# Fitting a nanobody to the strands and loop of a UPF0250 protein

How can a binder cover a surface where greasy and charged side chains sit side by side? This site on UPF0250 protein J057_03875, from Gammaproteobacteria, combines partly hydrophobic strands with a polar loop bearing two arginines. All the structures here are computer models, and every binding outcome is predicted from them rather than measured.

Target sequence: MSEPQPPKIEFPCDYVIKVIGNAAPDFQEFVVEVVERHAPGITEADVTLNESRQGRFTSVQVKIVATGEPQLKALFEELKASGRVHMVL

Starting nanobody: EVQLVESGGGVVQPGGSLRLSCAASGFTLSTTVNYWYRQAAGIERELIASILTPDVIYYVDSVKGRFTISRDNSENTMYLQMNSLRAEDTGLYYCAADDLLINPNAFYWGQGTLVTVSS

In silico complex, binder last:
């Protein structure tokens, strides 16, 4: 009996990228700028901000249309390489 | 159902050590900001340590160098190792988790575990 494979993601699809970094006045703008380079057409309605109770961290969630695994990989790599991101999902 | 359960509190003499545990269920601890707070009689609950990743850890000055926060993701459990305990460390210790990603308005508290440092 073979194990079932995980469900295949069909592109294009809606994808919510979730990014946590240190709270800073420009963190949202930074994240949106990076995401826009990889998935153009972001509006204010696509972006959600949350702050940690202690005010040290901000999460930025951006709804995009994901067009392929190479796009997502490049986006995650740029966010991680920035030095401003602790976690991306 | 979401739950945080602290354990490991007790009575210890000055200079002693205790290890507190905070076991999480109903959510994954490693995707949240995790905290230890303490509350002494007549004082506001104060943050003493936090962890987001093993590389992103904060301590308040009064415990830095004496307390160590850590997390075992396979056990979904956070720890606070408390060394060189002092009378002023006496209080009720709470763990907490702040979910910024999966349930972004959720902040979870434990029930607390009592630490008494007395000669």
């Amino acid at each position: 009996m073979s194990e079932p494979q995980p469900p295949k993601i069909e592109f294009p699809c809606d994808y919510v990228i979730k990014v946590i970094g240190n709270a800073a006045p420009d963190f949202q703008e930074f994240v949106v700028e990076v995401v826009e380079r990889h998935a153009p057409g972001i509006t204010e309605a696509d972006v959600t901000l949350n702050e940690s109770r202690q005010g040290r961290f901000t999460s930025v969630q951006v709804k995009i249309v994901a067009t392929g695994e190479p796009q997502l990989k490049a986006l995650f790599e740029e966010l991680k390489a920035s030095g401003r991101v602790h976690m991306v999902l | 159902e979401v739950q945080l359960v602290e354990s490991g509190g007790g009575v210890v003499q000055p200079g002693g050590s205790l290890r507190l545990s905070c076991a999480a269920s109903g959510f994954t601890l490693s995707t949240t900001v995790n905290y230890w707070y303490r509350q002494a009689a007549g004082i506001e609950r104060e943050l003493i340590a936090s962890i987001l990743t093993p590389d992103v850890i904060y301590y308040v000055d009064s415990v830095k160098g004496r307390f160590t926060i850590s997390r075992d993701n396979s056990e979904n459990t956070m720890y606070l190792q408390m060394n060189s305990l002092r009378a002023e460390d006496t209080g009720l210790y709470y763990c907490a988790a702040d979910d910024l990603l999966i349930n972004p308005n959720a902040f979870y508290w434990g029930q607390g575990t009592l630490v008494t440092v007395s000669s």

Numbering runs sequentially along each chain, without an antibody scheme. The nanobody initially sets its CDR1 and CDR2 loops around target Phe57, while CDR3 reaches from target Ile20 to Arg53. Each design mutates the running best, beginning with this nanobody.

## Leu52Tyr and Leu101Arg

Does the Leu52Tyr and Leu101Arg variant hold the target as well as before? No, it is predicted to hold less well. Leu52 in CDR2 rests against target Phe57, His86 and Met87, and Leu101 in CDR3 against target Lys18, Ile20 and Leu89. The variant cannot be placed reliably, and either lost leucine could be responsible.

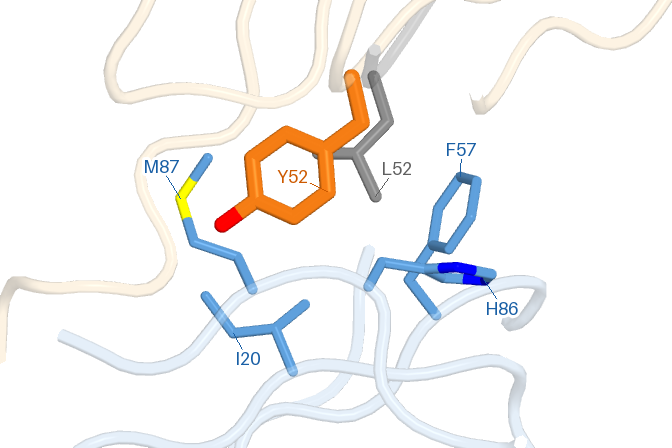
Leu52Tyr, with the old side chain gray, the new one orange, and target Phe57, His86 and Met87 blue. These views use one predicted model apiece and draw its polar contacts as dashes; the description keeps to bonds found in a majority of the models.

## Tyr58Phe and Leu101Lys

How should Tyr58Phe with Leu101Lys rank against the running best? Below it in predicted binding. CDR2's Tyr58, which lies against target Arg56, loses its hydroxyl, while Lys101 brings a positive charge toward target Lys18. Repulsion is plausible, but no dependable structure confirms it.

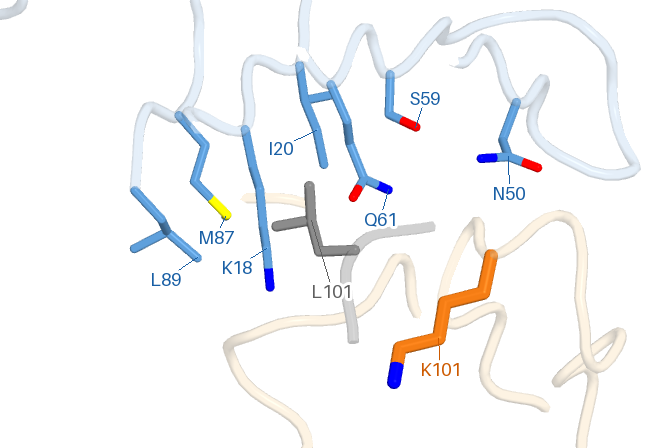
Leu101Lys, overlaid on the earlier pose, near target Lys18, Ile20 and Leu89.

## Tyr35Val and Asp98Tyr

If the binder carried Tyr35Val and Asp98Tyr, would binding strengthen? No, it is predicted to weaken. Tyr35 in CDR1 contacts target Gln54, while Asp98 in CDR3 touches target Ser52 and hydrogen-bonds to the backbone of target Arg53. Both mutations may loosen the hold on this loop, though the new contacts are uncertain.

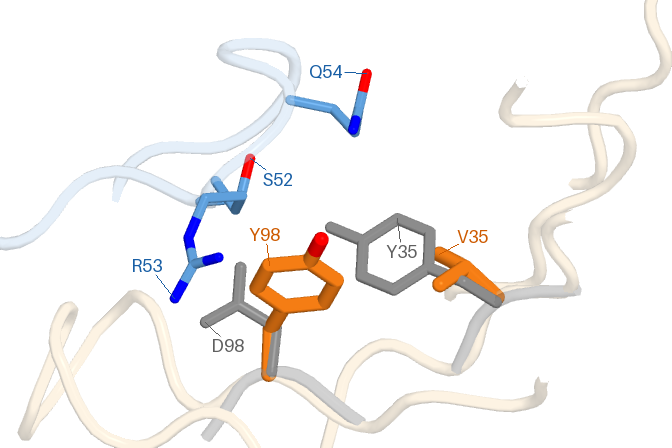
Tyr35Val and Asp98Tyr, overlaid on the earlier pose, near target Ser52, Arg53 and Gln54.

## Tyr35Arg and Leu52Ile

How does the Tyr35Arg and Leu52Ile variant bind compared with the running best? More weakly, by prediction, and with no clear placement. Arg35 adds positive charge near the target's arginine-bearing loop, and Ile52 moves a side-chain branch beside target Phe57. Their effects cannot be separated.

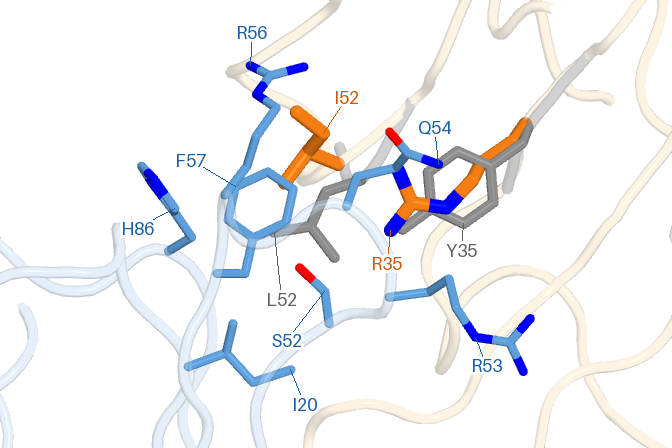
Tyr35Arg and Leu52Ile, overlaid on the earlier pose, near target Gln54 and Phe57.

## Asp98Asn

How would Asp98Asn change engagement with the target? It weakens predicted engagement. Asparagine nearly matches aspartate in shape but is neutral, so a negative charge near target Arg53 probably matters. The model is too uncertain to show whether the backbone hydrogen bond survives.

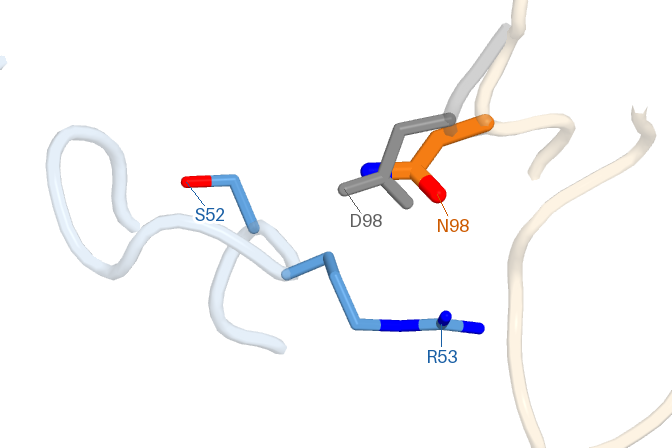
Asp98Asn, overlaid on the earlier pose, beside target Ser52 and Arg53.

## Leu52Met and Phe107Tyr

Does the binder hold on as well with Leu52Met and Phe107Tyr? No, its predicted hold is weaker. Methionine is more flexible than the leucine beside target Phe57, and tyrosine adds a hydroxyl to the CDR3 ring lying against target Arg53. Without a trustworthy pose, the cause stays open.

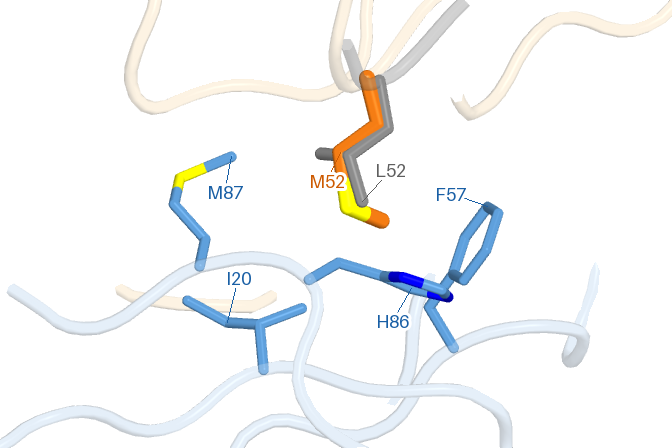
Leu52Met near target Phe57, His86 and Met87.

## Ser30Pro and Leu52Val

Where should Ser30Pro with Leu52Val rank? Below the running best in predicted binding, with its position on the target unresolved. Ser30 only grazes target Met87, but proline could reshape CDR1. The shorter Val52 might also fall short of the target patch that leucine covers.

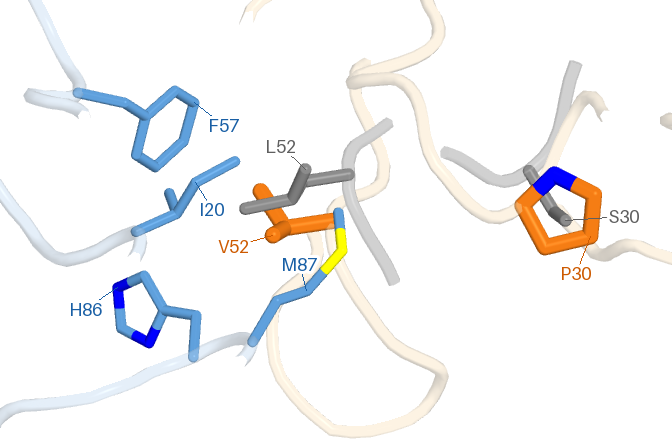
Ser30Pro and Leu52Val near target Phe57 and Met87.

## Ile102Ser

Would Ile102Ser make binding stronger? Yes, predicted binding becomes far stronger, and this design is the new running best. Ile102 in CDR3 has no steady target contact, and serine merely brushes target Asn50. Nearby, binder Asn105 replaces Pro104 against that residue. Direct contacts hardly explain so large a gain, but a small polar residue may let CDR3 settle more favorably.

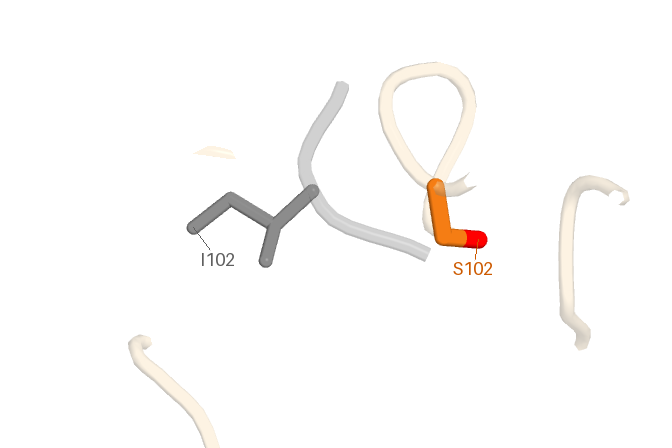
Ile102Ser, with no target residue close enough to draw.

## Tyr58Ser and Asn105Pro

How does the Tyr58Ser and Asn105Pro variant compare with the running best? It is predicted to bind more tightly, and both mutations are carried forward. Ser58 hydrogen-bonds to target Arg56, where tyrosine simply leans on it. Pro105 keeps the contact with target Asn50 and may stiffen CDR3, whose Leu100 now also reaches target Thr58. Either mutation could supply the gain.

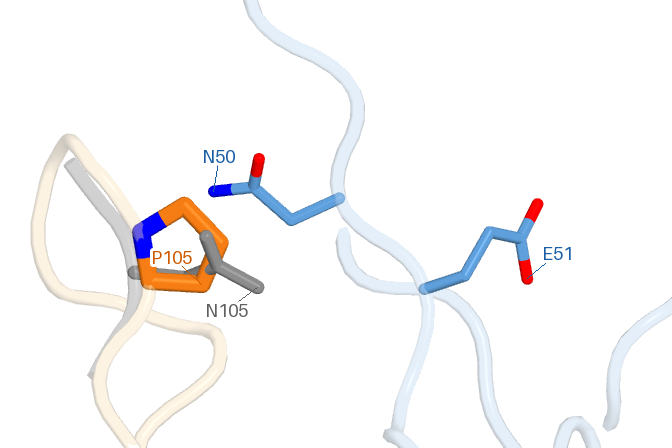
Asn105Pro beside target Asn50 and Glu51.

## Leu100Gln

What would Leu100Gln do to engagement? It greatly weakens predicted engagement. Glutamine preserves this CDR3 position's backbone hydrogen bonds to target Asn50 and Ser59 and picks up target Glu51, but abandons target Ile20, Phe57 and Thr58. Binder Ser102 also loses its backbone bond to target Asn50. This spot appears to need a hydrophobic side chain.

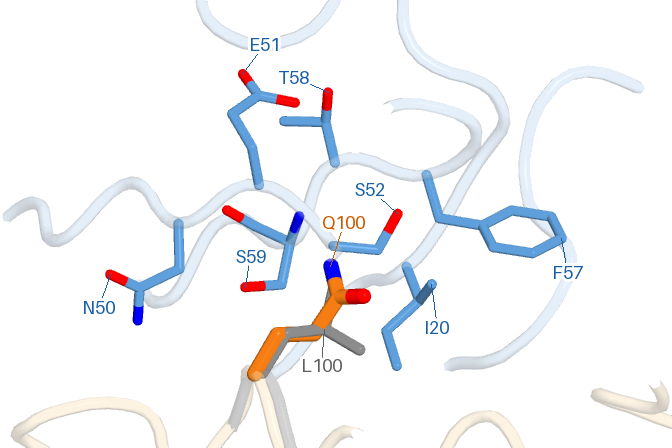
Leu100Gln among target Ile20, Ser52, Phe57 and Ser59.

## Asp98Glu and Pro105Gly

Does the Asp98Glu and Pro105Gly variant hold on as well? No, it is predicted to hold less well. Glu98 retains aspartate's contacts and adds packing against target Arg53. Gly105 leaves target Asn50 to binder Pro104, while binder Leu100 loses target Ile20 and its bond to target Asn50. Binder Thr31 also leaves target Leu89. Glycine's flexibility may unsettle CDR3, though the pairing prevents firm blame.

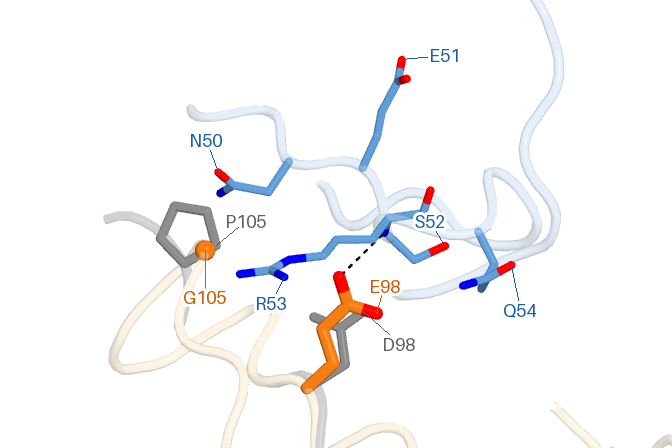
Asp98Glu and Pro105Gly near target Asn50, Ser52 and Arg53.

## Leu101Trp and Asn103Ser

How should Leu101Trp with Asn103Ser rank? Below the running best in predicted binding. Tryptophan keeps leucine's contacts with target Lys18, Ile20 and Gln61 and adds target Val19, Ser59 and Leu89. However, binder Leu100 loses target Ile20, Phe57 and Thr58, and Ser103 in CDR3 lacks asparagine's hydrogen bond to target Asn50. The large ring may gain its contacts at a neighbor's expense.

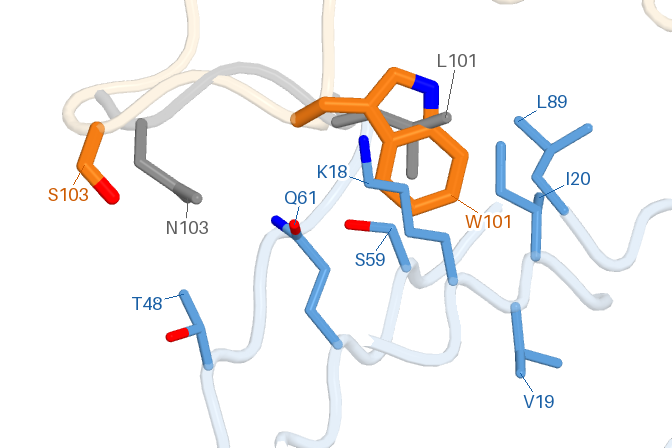
Leu101Trp and Asn103Ser near target Lys18, Ile20, Thr48 and Gln61.

## Asp98Glu and Leu100Ile

If the binder carried Asp98Glu and Leu100Ile, would binding strengthen? Yes, it is predicted to, and both join the running best. Glu98 keeps the negative charge and the bond to target Arg53's backbone while also lying against that residue. Ile100 gives up target Thr58 but still covers target Ile20 and Phe57, with both backbone bonds intact. Each preserves chemistry while adjusting shape, and neither earns the credit alone.

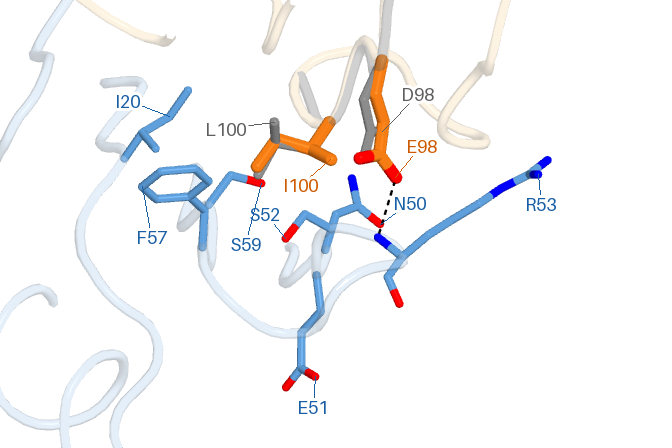
Asp98Glu and Leu100Ile near target Ile20, Arg53 and Phe57.

## Ser58Trp

How does the Ser58Trp variant bind compared with the running best? About equally, by prediction, so Ser58 stays. Tryptophan gives up the hydrogen bond to target Arg56 and scarcely meets that residue, suggesting that the bond is dispensable.

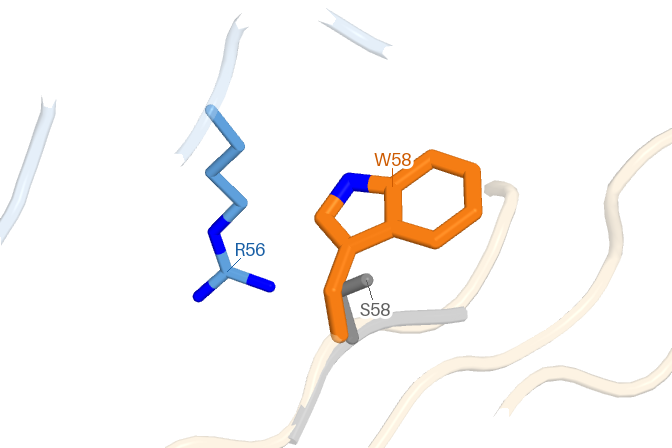
Ser58Trp beside target Arg56.

## Val33Trp and Glu98Leu

How would Val33Trp with Glu98Leu change engagement? Predicted engagement falls sharply, and no reliable arrangement emerges. Val33 in CDR1 sits against target Phe57, where tryptophan may not fit. Leu98 removes the carboxylate beside target Arg53, so both mutations are suspects.

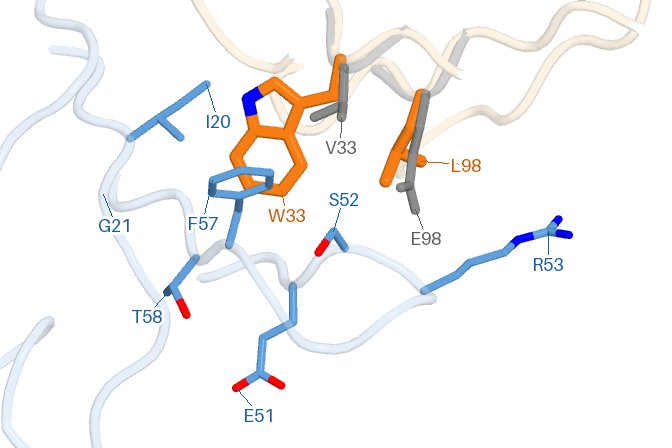
Val33Trp and Glu98Leu, overlaid on the earlier pose, near target Arg53 and Phe57.

## Leu101Gln and Asn103Ile

Does the binder keep its hold with Leu101Gln and Asn103Ile? No, its predicted hold is far weaker. Gln101 retains the backbone bond to target Gln61 but puts a polar amide near target Ile20. Ile103 loses the hydrogen bond to target Asn50 and only skims target Thr48 and Gln61. Both positions seem chemically mismatched.

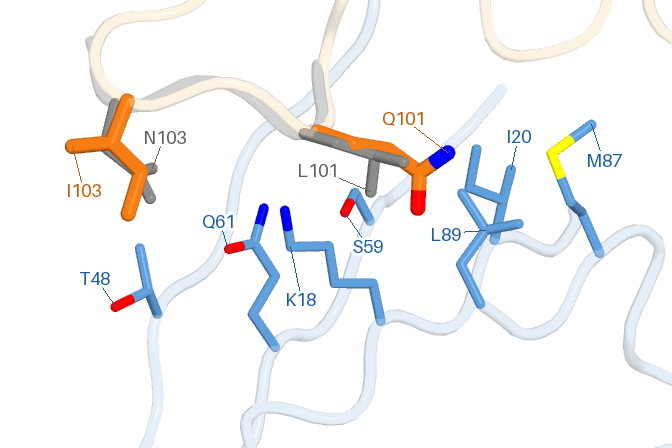
Leu101Gln and Asn103Ile near target Ile20, Thr48 and Gln61.

## Val33Trp

How should Val33Trp alone rank? Far below the running best in predicted binding. With Glu98 retained, tryptophan is evidently enough to cause a large loss. Crowding against target Phe57 is a reasonable inference, although the variant's contacts cannot be established.

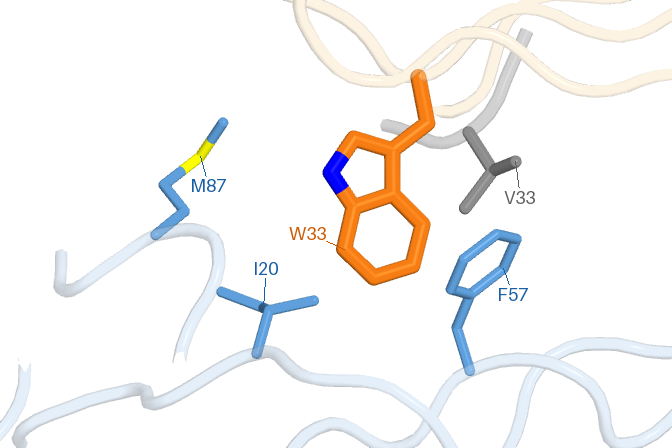
Val33Trp near target Ile20, Phe57 and Met87.

## Ser58His

Would Ser58His strengthen binding? No, predicted binding stays about the same, and serine remains. Histidine rests against target Arg56 in place of hydrogen-bonding to it, and binder Ser50 loses its own bond to that arginine. This region seems to accept varied contacts.

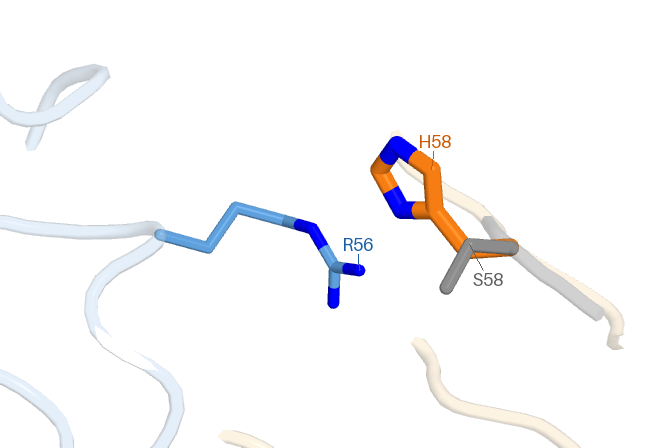
Ser58His beside target Arg56.

## Leu101Tyr

How does the Leu101Tyr variant compare with the running best? It is predicted to bind far more weakly. Tyrosine keeps target Lys18 and Ile20 and the backbone bond to target Gln61, trading packing on the latter for target Ser59, Met87 and Leu89. Binder Leu52 also gains target Ile20. These contacts do not explain the loss, though a rigid ring with a polar tip may fit less well than leucine.

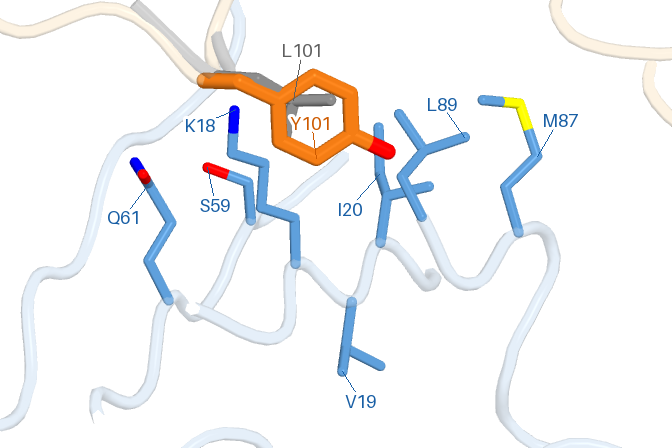
Leu101Tyr among target Lys18, Ile20, Met87 and Leu89.

## What this target wants

The best design overall carries Tyr58Ser, Asp98Glu, Leu100Ile, Ile102Ser and Asn105Pro. It is predicted to bind far better than the start, with a confidently modeled interface.

Its sequence: EVQLVESGGGVVQPGGSLRLSCAASGFTLSTTVNYWYRQAAGIERELIASILTPDVISYVDSVKGRFTISRDNSENTMYLQMNSLRAEDTGLYYCAAEDILSNPPAFYWGQGTLVTVSS

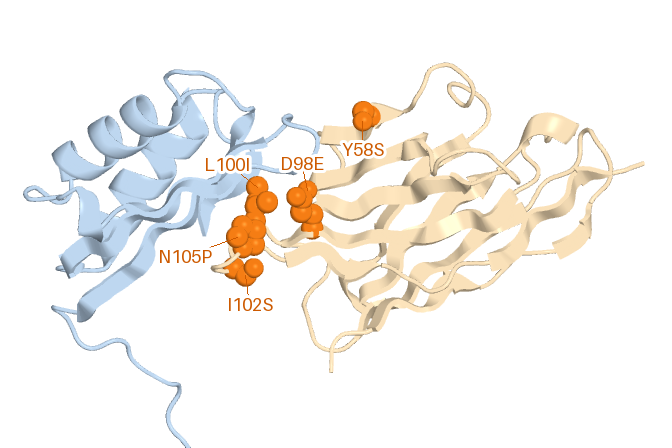
The whole complex, with the target pale blue, the binder pale orange and the mutated side chains as orange spheres.

The predictions favor a CDR3 whose backbone hydrogen-bonds to target Asn50, Ser59 and Gln61, with aliphatic Ile100 and Leu101 covering target Ile20. They favor an acidic binder residue 98 beside target Arg53 and a small polar serine at 102. Binder Asn103 and Pro105 both meet target Asn50, though their support comes only from paired mutations.

Around target Phe57, the predictions favor keeping the binder's compact Val33 and probably Leu52, whose replacements all come with a second mutation. Binder position 58 accepts serine, histidine or tryptophan about equally. The binder changes to avoid are a bulky ring at 33, loss of the charge at 98, a polar side chain at 100, and aromatic or, less certainly, polar and positively charged side chains at 101.